The target was a lamin tail domain from Clostridiaceae: METATSNTGIVISDIDKVGEIVTIKNTSGVDVNLEGWTLVSVTGDQRYTFGDFVIKAGASITIASGKSEGDIKWCAANIWNNSGDDFGVLMDDKGSVFSSFED

The starting binder was a nanobody, numbered here sequentially along its chain: QVKLEESGGGLVQAGRSLRLSCAASEHISDLALIGWFRQAPGKERESVAVIIIQLDRISYADSVKGRFTISRDNAKKTLYLQMNSLKPEDTAVYYCAALDTDPSKRVSWGQGTQVTVSS

The two are predicted to dock like this:
């Protein structure tokens, strides 16, 4: 059985700056536990560290901030709609960058 | 924490060029991300050009595509921004910023260098 390439995996598929919602998709073909992974808003150095949370193969999840709701609630403050152009970065617990997305 | 120091700003006429430098205390290849951000008077800070080191990916703001080029010299621990065809709208303080691969470390920012583009 061929395995997926090492660069397919957990990606940021969208950042809705006004809506304050990040969408993360598991493209890896296996379930992945995100515990210890970090989602970073670079301009404001704002970070969400995942707890014990499994993203199923092929699934998308939403991380909400501000007034929005999603599969995960990050915080009540705006993270994305509080600066000009910004970058979202998704890293695992060892500092390997899996994805980036310009909001 | 990596330390960053920008240089190369100044006053230039529209249509001319400037090259910014950012001296880092670590090799660029050891970072997760390094890039240029800017803040114009009365505006919020925004990204300009960023290198995602581990993905070997460069991203530019739409407003600078085709005019600005980010580059690096890992041996000299230096990041560059070549800014061509400058416009008055490019007037801002330009900051170098870096994200470490250690998730416990914060984003590092330089002190900034002023770029002023006169018409």
């Amino acid at each position: 059985m061929e395995t997926a390439t090492s660069n397919t995996g957990i990606v940021i598929s969208d950042i809705d700056k006004v809506g304050e919602i990040v969408t993360i998709k598991n493209t890896s073909g296996v379930d992945v536990n995100l515990e210890g992974w970090t989602l970073v808003s670079v301009t404001g150095d704002q970070r969400y560290t995942f707890g014990d949370f499994v993203i199923k193969a092929g699934a998308s999840i939403t991380i909400a901030s501000g007034k929005s709701e999603g599969d995960i609630k990050w915080c009540a403050a705006n993270i994305w709609n509080n600066s000009g152009d910004d970058f979202g970065v998704l890293m695992d617990d060892k500092g390997s960058v899996f994805s980036s997305f310009e909001d | 924490q990596v330390k960053l120091e920008e240089s190369g700003g100044g006053l230039v006429q529209a249509g001319r060029s400037l090259r910014l430098s950012c001296a880092a205390s670590e090799h660029i290849s050891d970072l997760a991300l390094i890039g240029w951000f800017r803040q114009a008077p009365g505006k919020e800070r925004e990204s300009v050009a960023v290198i995602i080191i581990q993905l070997d990916r460069i991203s530019y703001a739409d407003s600078v595509k085709g005019r600005f080029t980010i580059s690096r010299d890992n041996a000299k621990k230096t990041l560059y921004l070549q800014m061509n065809s400058l416009k008055p709208e490019d007037t801002a303080v330009y900051y170098c910023a870096a994200l470490d691969t250690d998730p416990s470390k914060r984003v590092s920012w330089g002190q900034g260098t002023q770029v002023t583009v006169s018409s």

The site spanned several target strands and their neighboring loops. The nanobody's CDR2 lay against target Phe87, Val97 and Ser100, CDR3 reached Val89, Met91, Asp45 and Arg47, and the framework met Val42, Thr43 and the loop around Asp85. Every structure and change in binding described here was computed, not measured. Each candidate was compared with the parent, the best design up to that point.

The first candidate was I52L+S59K+R106Y. In CDR2, Ile52 rested on target Val97 and Ser100, while Ser59 touched Phe87 and hydrogen-bonded to Glu102. In CDR3, Arg106 formed a salt bridge with target Asp45. The predictions suggested this variant may well bind less tightly than the parent. Leu52 traded Val97 for Phe87, Lys59 lacked the hydrogen bond, and Tyr106 only grazed Asp45 and Arg47. Losing those polar links was a plausible cause.

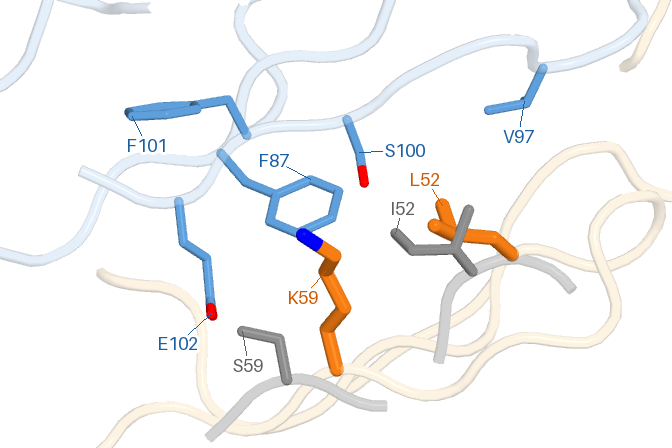
S59K and I52L near target Phe87, Val97, Ser100 and Glu102, with old side chains gray, new ones orange and target residues blue. The close-ups each come from a single predicted structure, whose polar contacts are dashed; only those that persist from model to model count as bonds in the text.

I52G+P103Y+V107G changed Ile52 again, along with CDR3's Pro103 and Val107, whose backbones bonded to target Arg47 and Asp45, respectively. Predicted association was strongly disfavored relative to the parent. No reliable pose emerged, but two glycines and the loss of a proline could have both stripped away packing and loosened the loops.

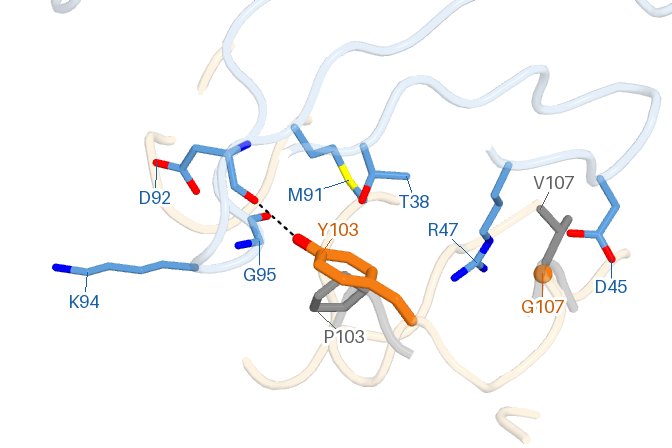
P103Y and V107G near target Asp45, Arg47 and Met91.

A32V+R57K+P103F replaced Pro103 and two marginal contacts: CDR1's Ala32, near target Met91 and Val97, and CDR2's Arg57, near target Ser100. The predicted effect was weaker binding. Val32 stayed marginal, Lys57 hydrogen-bonded to Ser100, and Phe103 kept its backbone bond while reaching Lys94 and Gly95. These gains did not explain the decline, though proline's rigidity may have been missed.

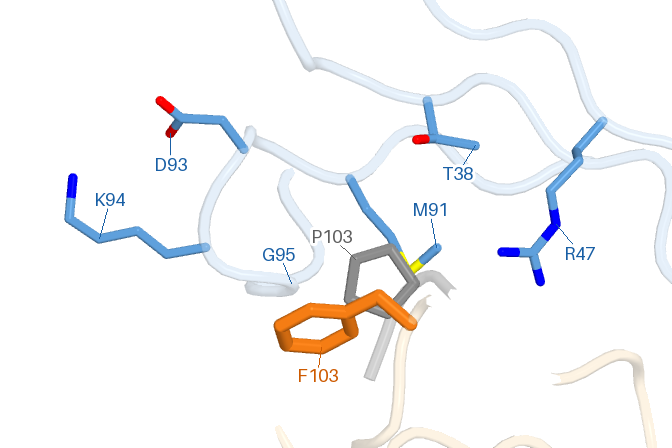
P103F near target Arg47, Lys94 and Gly95.

Next came I52T+D100S+V107I. Ile52 sat on target Val97 and Ser100, CDR3's Asp100 brushed target Met91, and Val107 lay against target Asp45. This variant was predicted to bind more tightly, and it became the parent. Thr52 hydrogen-bonded to the target's Ser100, the longer Ile107 reached Val42 while keeping its backbone bond, and the binder's new Ser100 remained peripheral. A matched hydroxyl, extra hydrophobic packing and one less negative charge near an acidic target could each have helped.

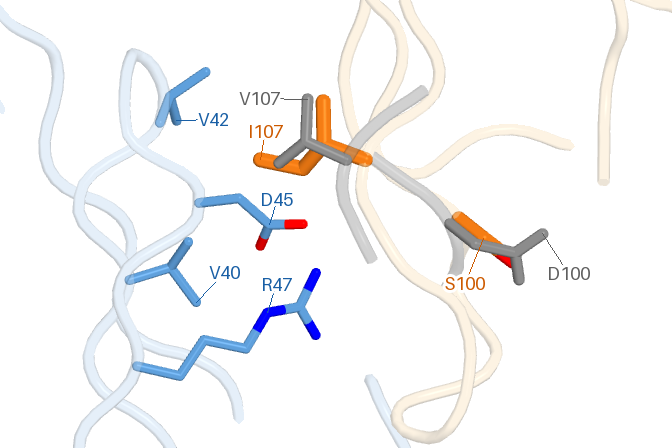
V107I and D100S, with target Val40, Val42, Asp45 and Arg47.

T101Y altered a CDR3 threonine that only skimmed target Met91, Lys94 and Gly95. Computed association was disfavored relative to the parent. Tyr101 settled against Gly95 without forming a hydrogen bond, so its large ring perhaps gained too little to pay for its place beside that loop.

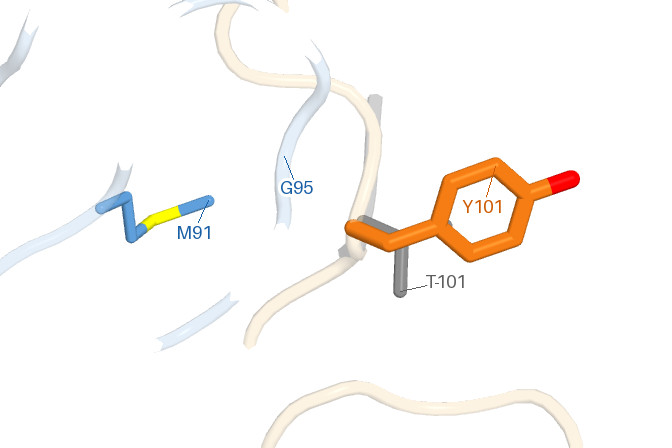
T101Y near target Met91 and Gly95.

In L55Y+K105S, the outgoing CDR2 leucine lay across target Val97, Phe98 and Ser99, and CDR3's Lys105 bonded through its backbone to target Arg47. The expected result was much weaker binding. Ser105 kept that bond, but Tyr55 left the patch for target Asn7, and binder Thr52 lost its hydrogen bond. The ring may have been too bulky for leucine's spot.

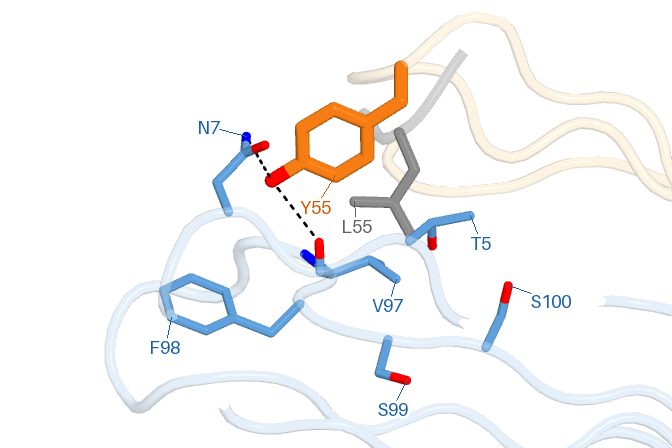
L55Y near target Asn7, Val97, Phe98 and Ser99.

Q54V+R106H replaced CDR2's Gln54, which touched target Val97 and hydrogen-bonded to its backbone, and Arg106, the partner of target Asp45. By prediction, this variant may well bind far less tightly than the parent. Both new residues made only glancing contact, and binder Ile107 lost its backbone bond. Valine's side chain cannot hydrogen-bond, and histidine is shorter than arginine and mostly neutral, so either could have been responsible.

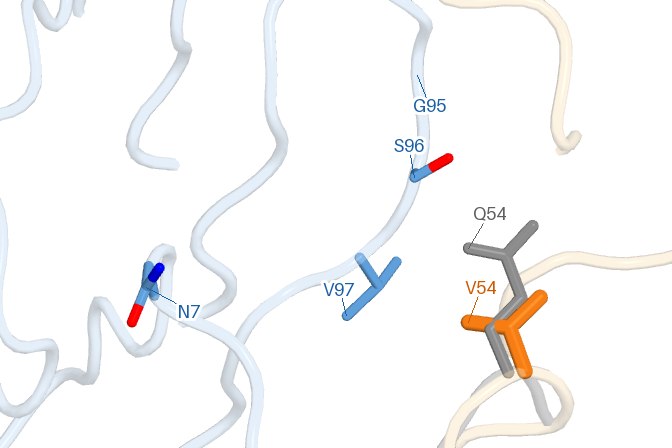
Q54V near target Gly95, Ser96 and Val97.

L33I+T101H paired a change at CDR1's Leu33, which rested on target Phe87, with another at the loosely engaged Thr101. Modelled association was favored over the parent, and both mutations were carried forward. Ile33 touched target Val42 and Val89 as well as Phe87, and His101 hydrogen-bonded to the Gly95 backbone, which tyrosine had not done. Binder Gln54 also gained a bond to target Ser96. Better hydrophobic fit and better polar pairing were both plausible contributors.

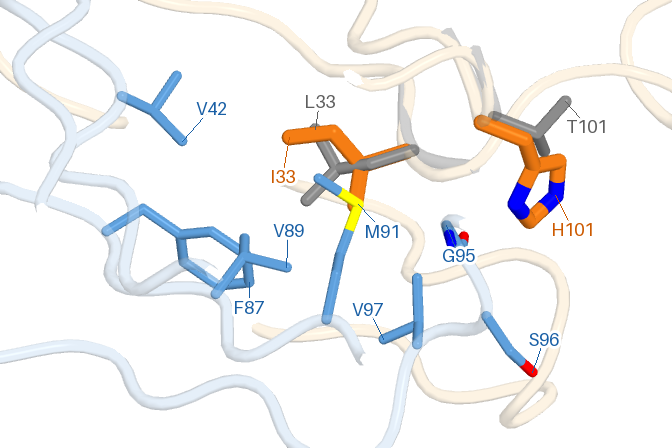
L33I and T101H near target Val42, Phe87, Val89 and Gly95.

T52D changed the threonine that nestled against target Ser100 and hydrogen-bonded to it. The computed effect was weaker binding. Asp52 kept the bond but lost the packing, and binder Ile107 and Trp109 lost contacts too. A charged group was probably costly so close to the target's hydrophobic Phe87 and Val97.

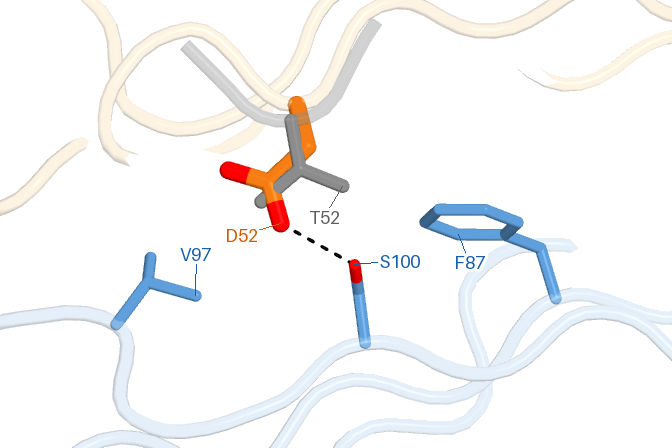
T52D near target Phe87, Val97 and Ser100.

I33K+P103S+I107L changed Ile33, on target Val42, Phe87 and Val89; Pro103, bonded to Arg47; and Ile107, on Val42 and Asp45. The variant was expected to bind far less tightly than the parent. It had no trustworthy pose to inspect. Lysine in a hydrophobic cluster was an obvious suspect, though the other two mutations could also have disturbed CDR3.

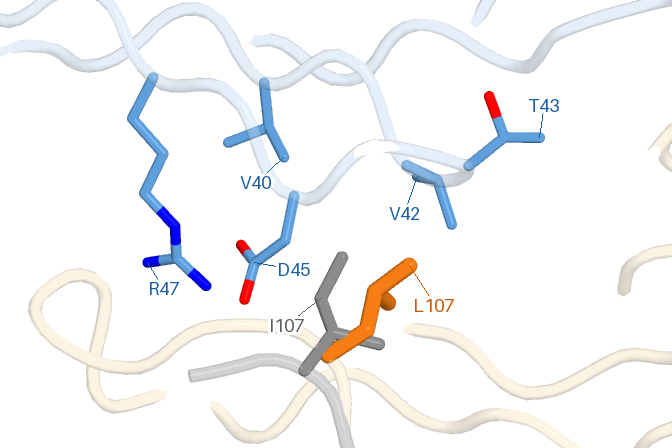
I107L laid onto the parent's pose, near target Val40, Val42 and Asp45.

I33T+T52I+S100N also replaced Ile33 in that cluster, together with Thr52, bonded to target Ser100, and the binder's own Ser100, at the edge of target Met91. Predicted association was heavily disfavored. Thr33 retained only a faint contact with Val89, Ile52 touched Phe87, Val97 and Ser100 without a hydrogen bond, and Asn100 stayed peripheral. A polar residue in the cluster and a nonpolar one opposite the target's serine may both have been mismatched.

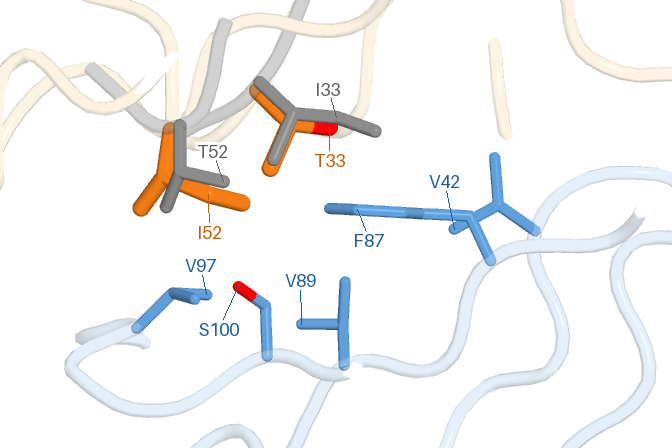
T52I and I33T near target Val42, Phe87, Val89 and Ser100.

A32V+L55F+R106Y replaced Ala32, which grazed target Val97, and Leu55, which lay on Val97 and Ser99. It also removed Arg106, only loosely near target Asp45 and Arg47 in this model of the parent. The predicted effect was much weaker binding. No dependable pose was found, so contacts offered no explanation, although each mutation echoed an earlier setback.

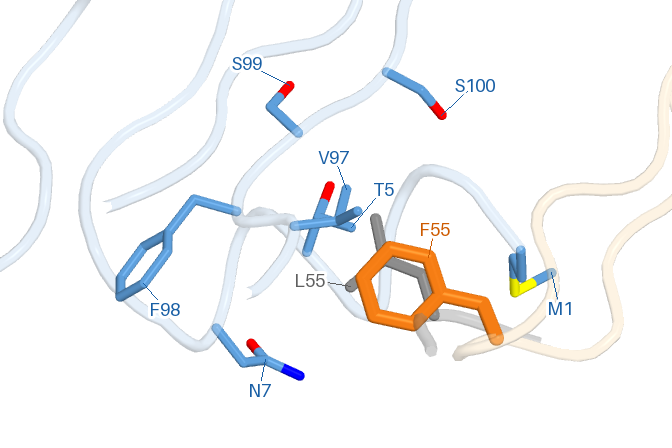
L55F near target Asn7, Val97, Phe98 and Ser99.

L55I swapped the leucine on target Val97 and Ser99 for its isomer. Taken alone, this variant may well bind more tightly according to the predictions, and it became the parent. Ile55 moved onto target Phe98, binder Gln54 gained packing on Ser96 and Phe98, and binder Ala32 closed on Val97. Branching nearer the backbone apparently seated the loop better, without the bulk of a ring.

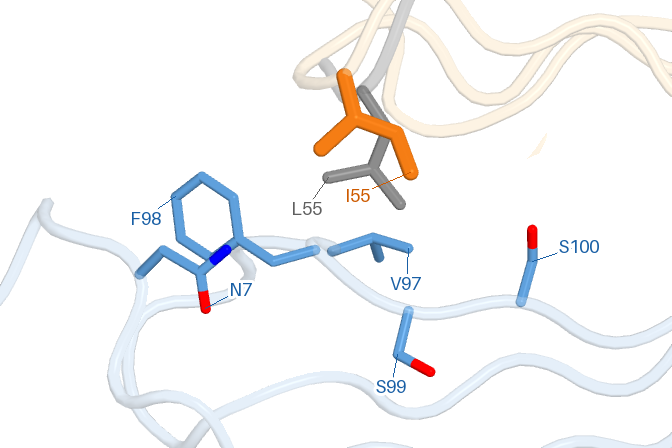
L55I near target Val97, Phe98 and Ser99.

I107K replaced the isoleucine that lay on target Val42 and Asp45 and bonded to Asp45 through its backbone. Computed association was strongly disfavored relative to the parent. Lys107 kept those contacts and added hydrogen bonds to the Val42 and Thr43 backbones, but formed no salt bridge, and binder Trp109 lost Thr43. The new bonds probably could not repay the cost of pulling a charge out of water.

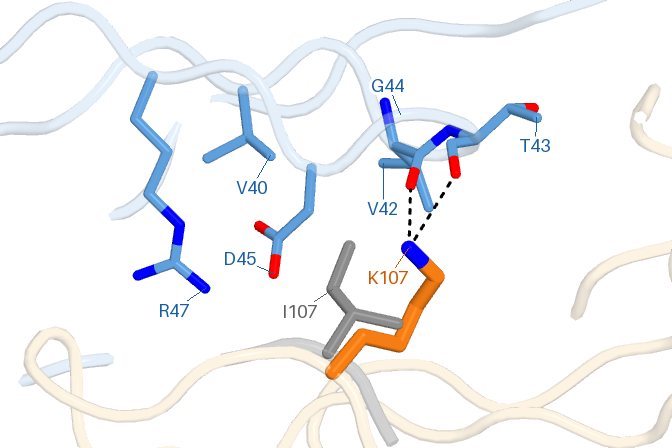
I107K near target Val42, Thr43 and Asp45.

S59A removed the hydroxyl from a CDR2 serine resting on target Phe87. Binding was expected to be neither stronger nor weaker, so the parent was kept. Ala59 touched target Glu102 instead, and binder Arg57 gained a hydrogen bond to target Ser100. The hydroxyl seemed dispensable in this setting.

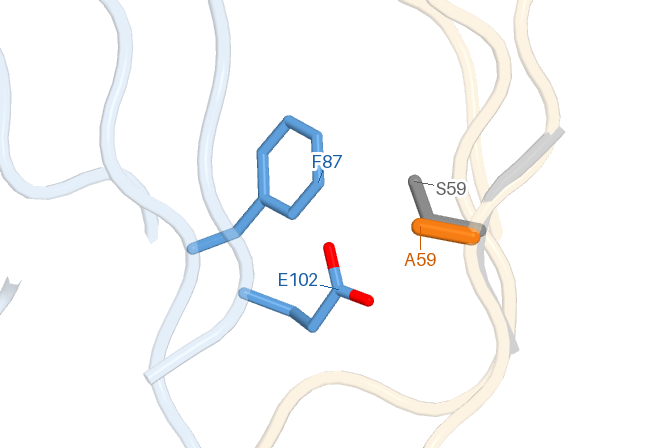
S59A near target Phe87 and Glu102.

R106S shortened an arginine that lay along target Asp45, bonded to its backbone and formed a salt bridge with it, despite the like charge of target Arg47 nearby. Taken alone, the variant was predicted to bind less tightly than the parent. Ser106 made no lasting contact, which suggested that arginine's reach and charge outweighed any repulsion.

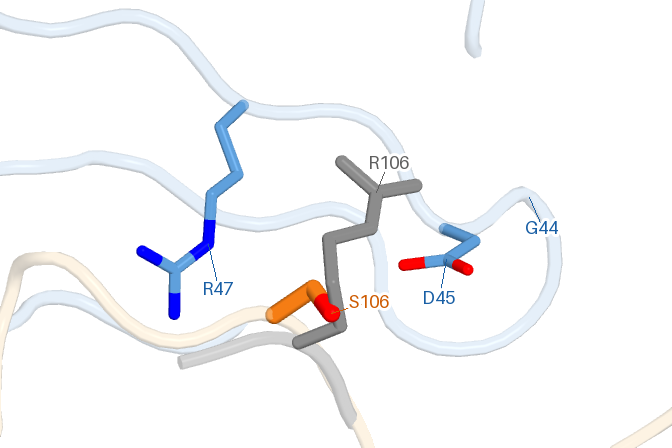
R106S near target Asp45 and Arg47.

The best design overall carried L33I+I52T+L55I+D100S+T101H+V107I. It was predicted to bind far better than the starting nanobody, with a confidently modelled interface: QVKLEESGGGLVQAGRSLRLSCAASEHISDLAIIGWFRQAPGKERESVAVITIQIDRISYADSVKGRFTISRDNAKKTLYLQMNSLKPEDTAVYYCAALSHDPSKRISWGQGTQVTVSS

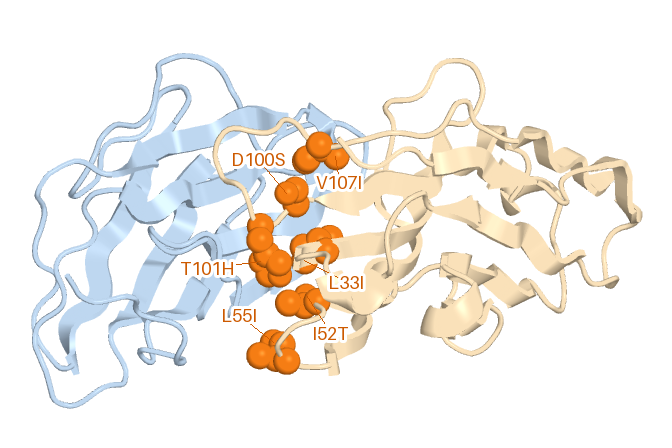
The final complex, with the target pale blue, the binder pale orange and side chains that differ from the start as orange spheres.

For this target, the predictions favored branched hydrophobic residues at three binder positions: Ile33 by the target's Val42, Phe87 and Val89 cluster, Ile55 on Phe98, and Ile107 on Val42. Around them, they favored well-placed polar groups, with Thr52 facing target Ser100, Gln54 on Ser96 and Val97, His101 on the Gly95 backbone, and Arg106 paired with Asp45. Support was firmest at 52, 55, 106 and 107, where single mutations changed the outcome, while Ile33, Gln54 and His101 were only judged in combinations.

Backbone bonds from binder positions 103, 105 and 107 held CDR3 to target Arg47 and Asp45, and every candidate that gave up Pro103 fared worse, though always with other mutations present. Framework Phe37 and Trp109 covered target Val42 and Thr43 and were never varied, while position 59 accepted either serine or alanine. The predictions argued against aspartate at 52, lysine at 107, tyrosine at 101 and losing Arg106, and more tentatively against aromatic rings at 55 and polar residues at 33. Extra contacts did not by themselves improve predicted binding when the side chain's size or charge seemed ill suited to its surroundings.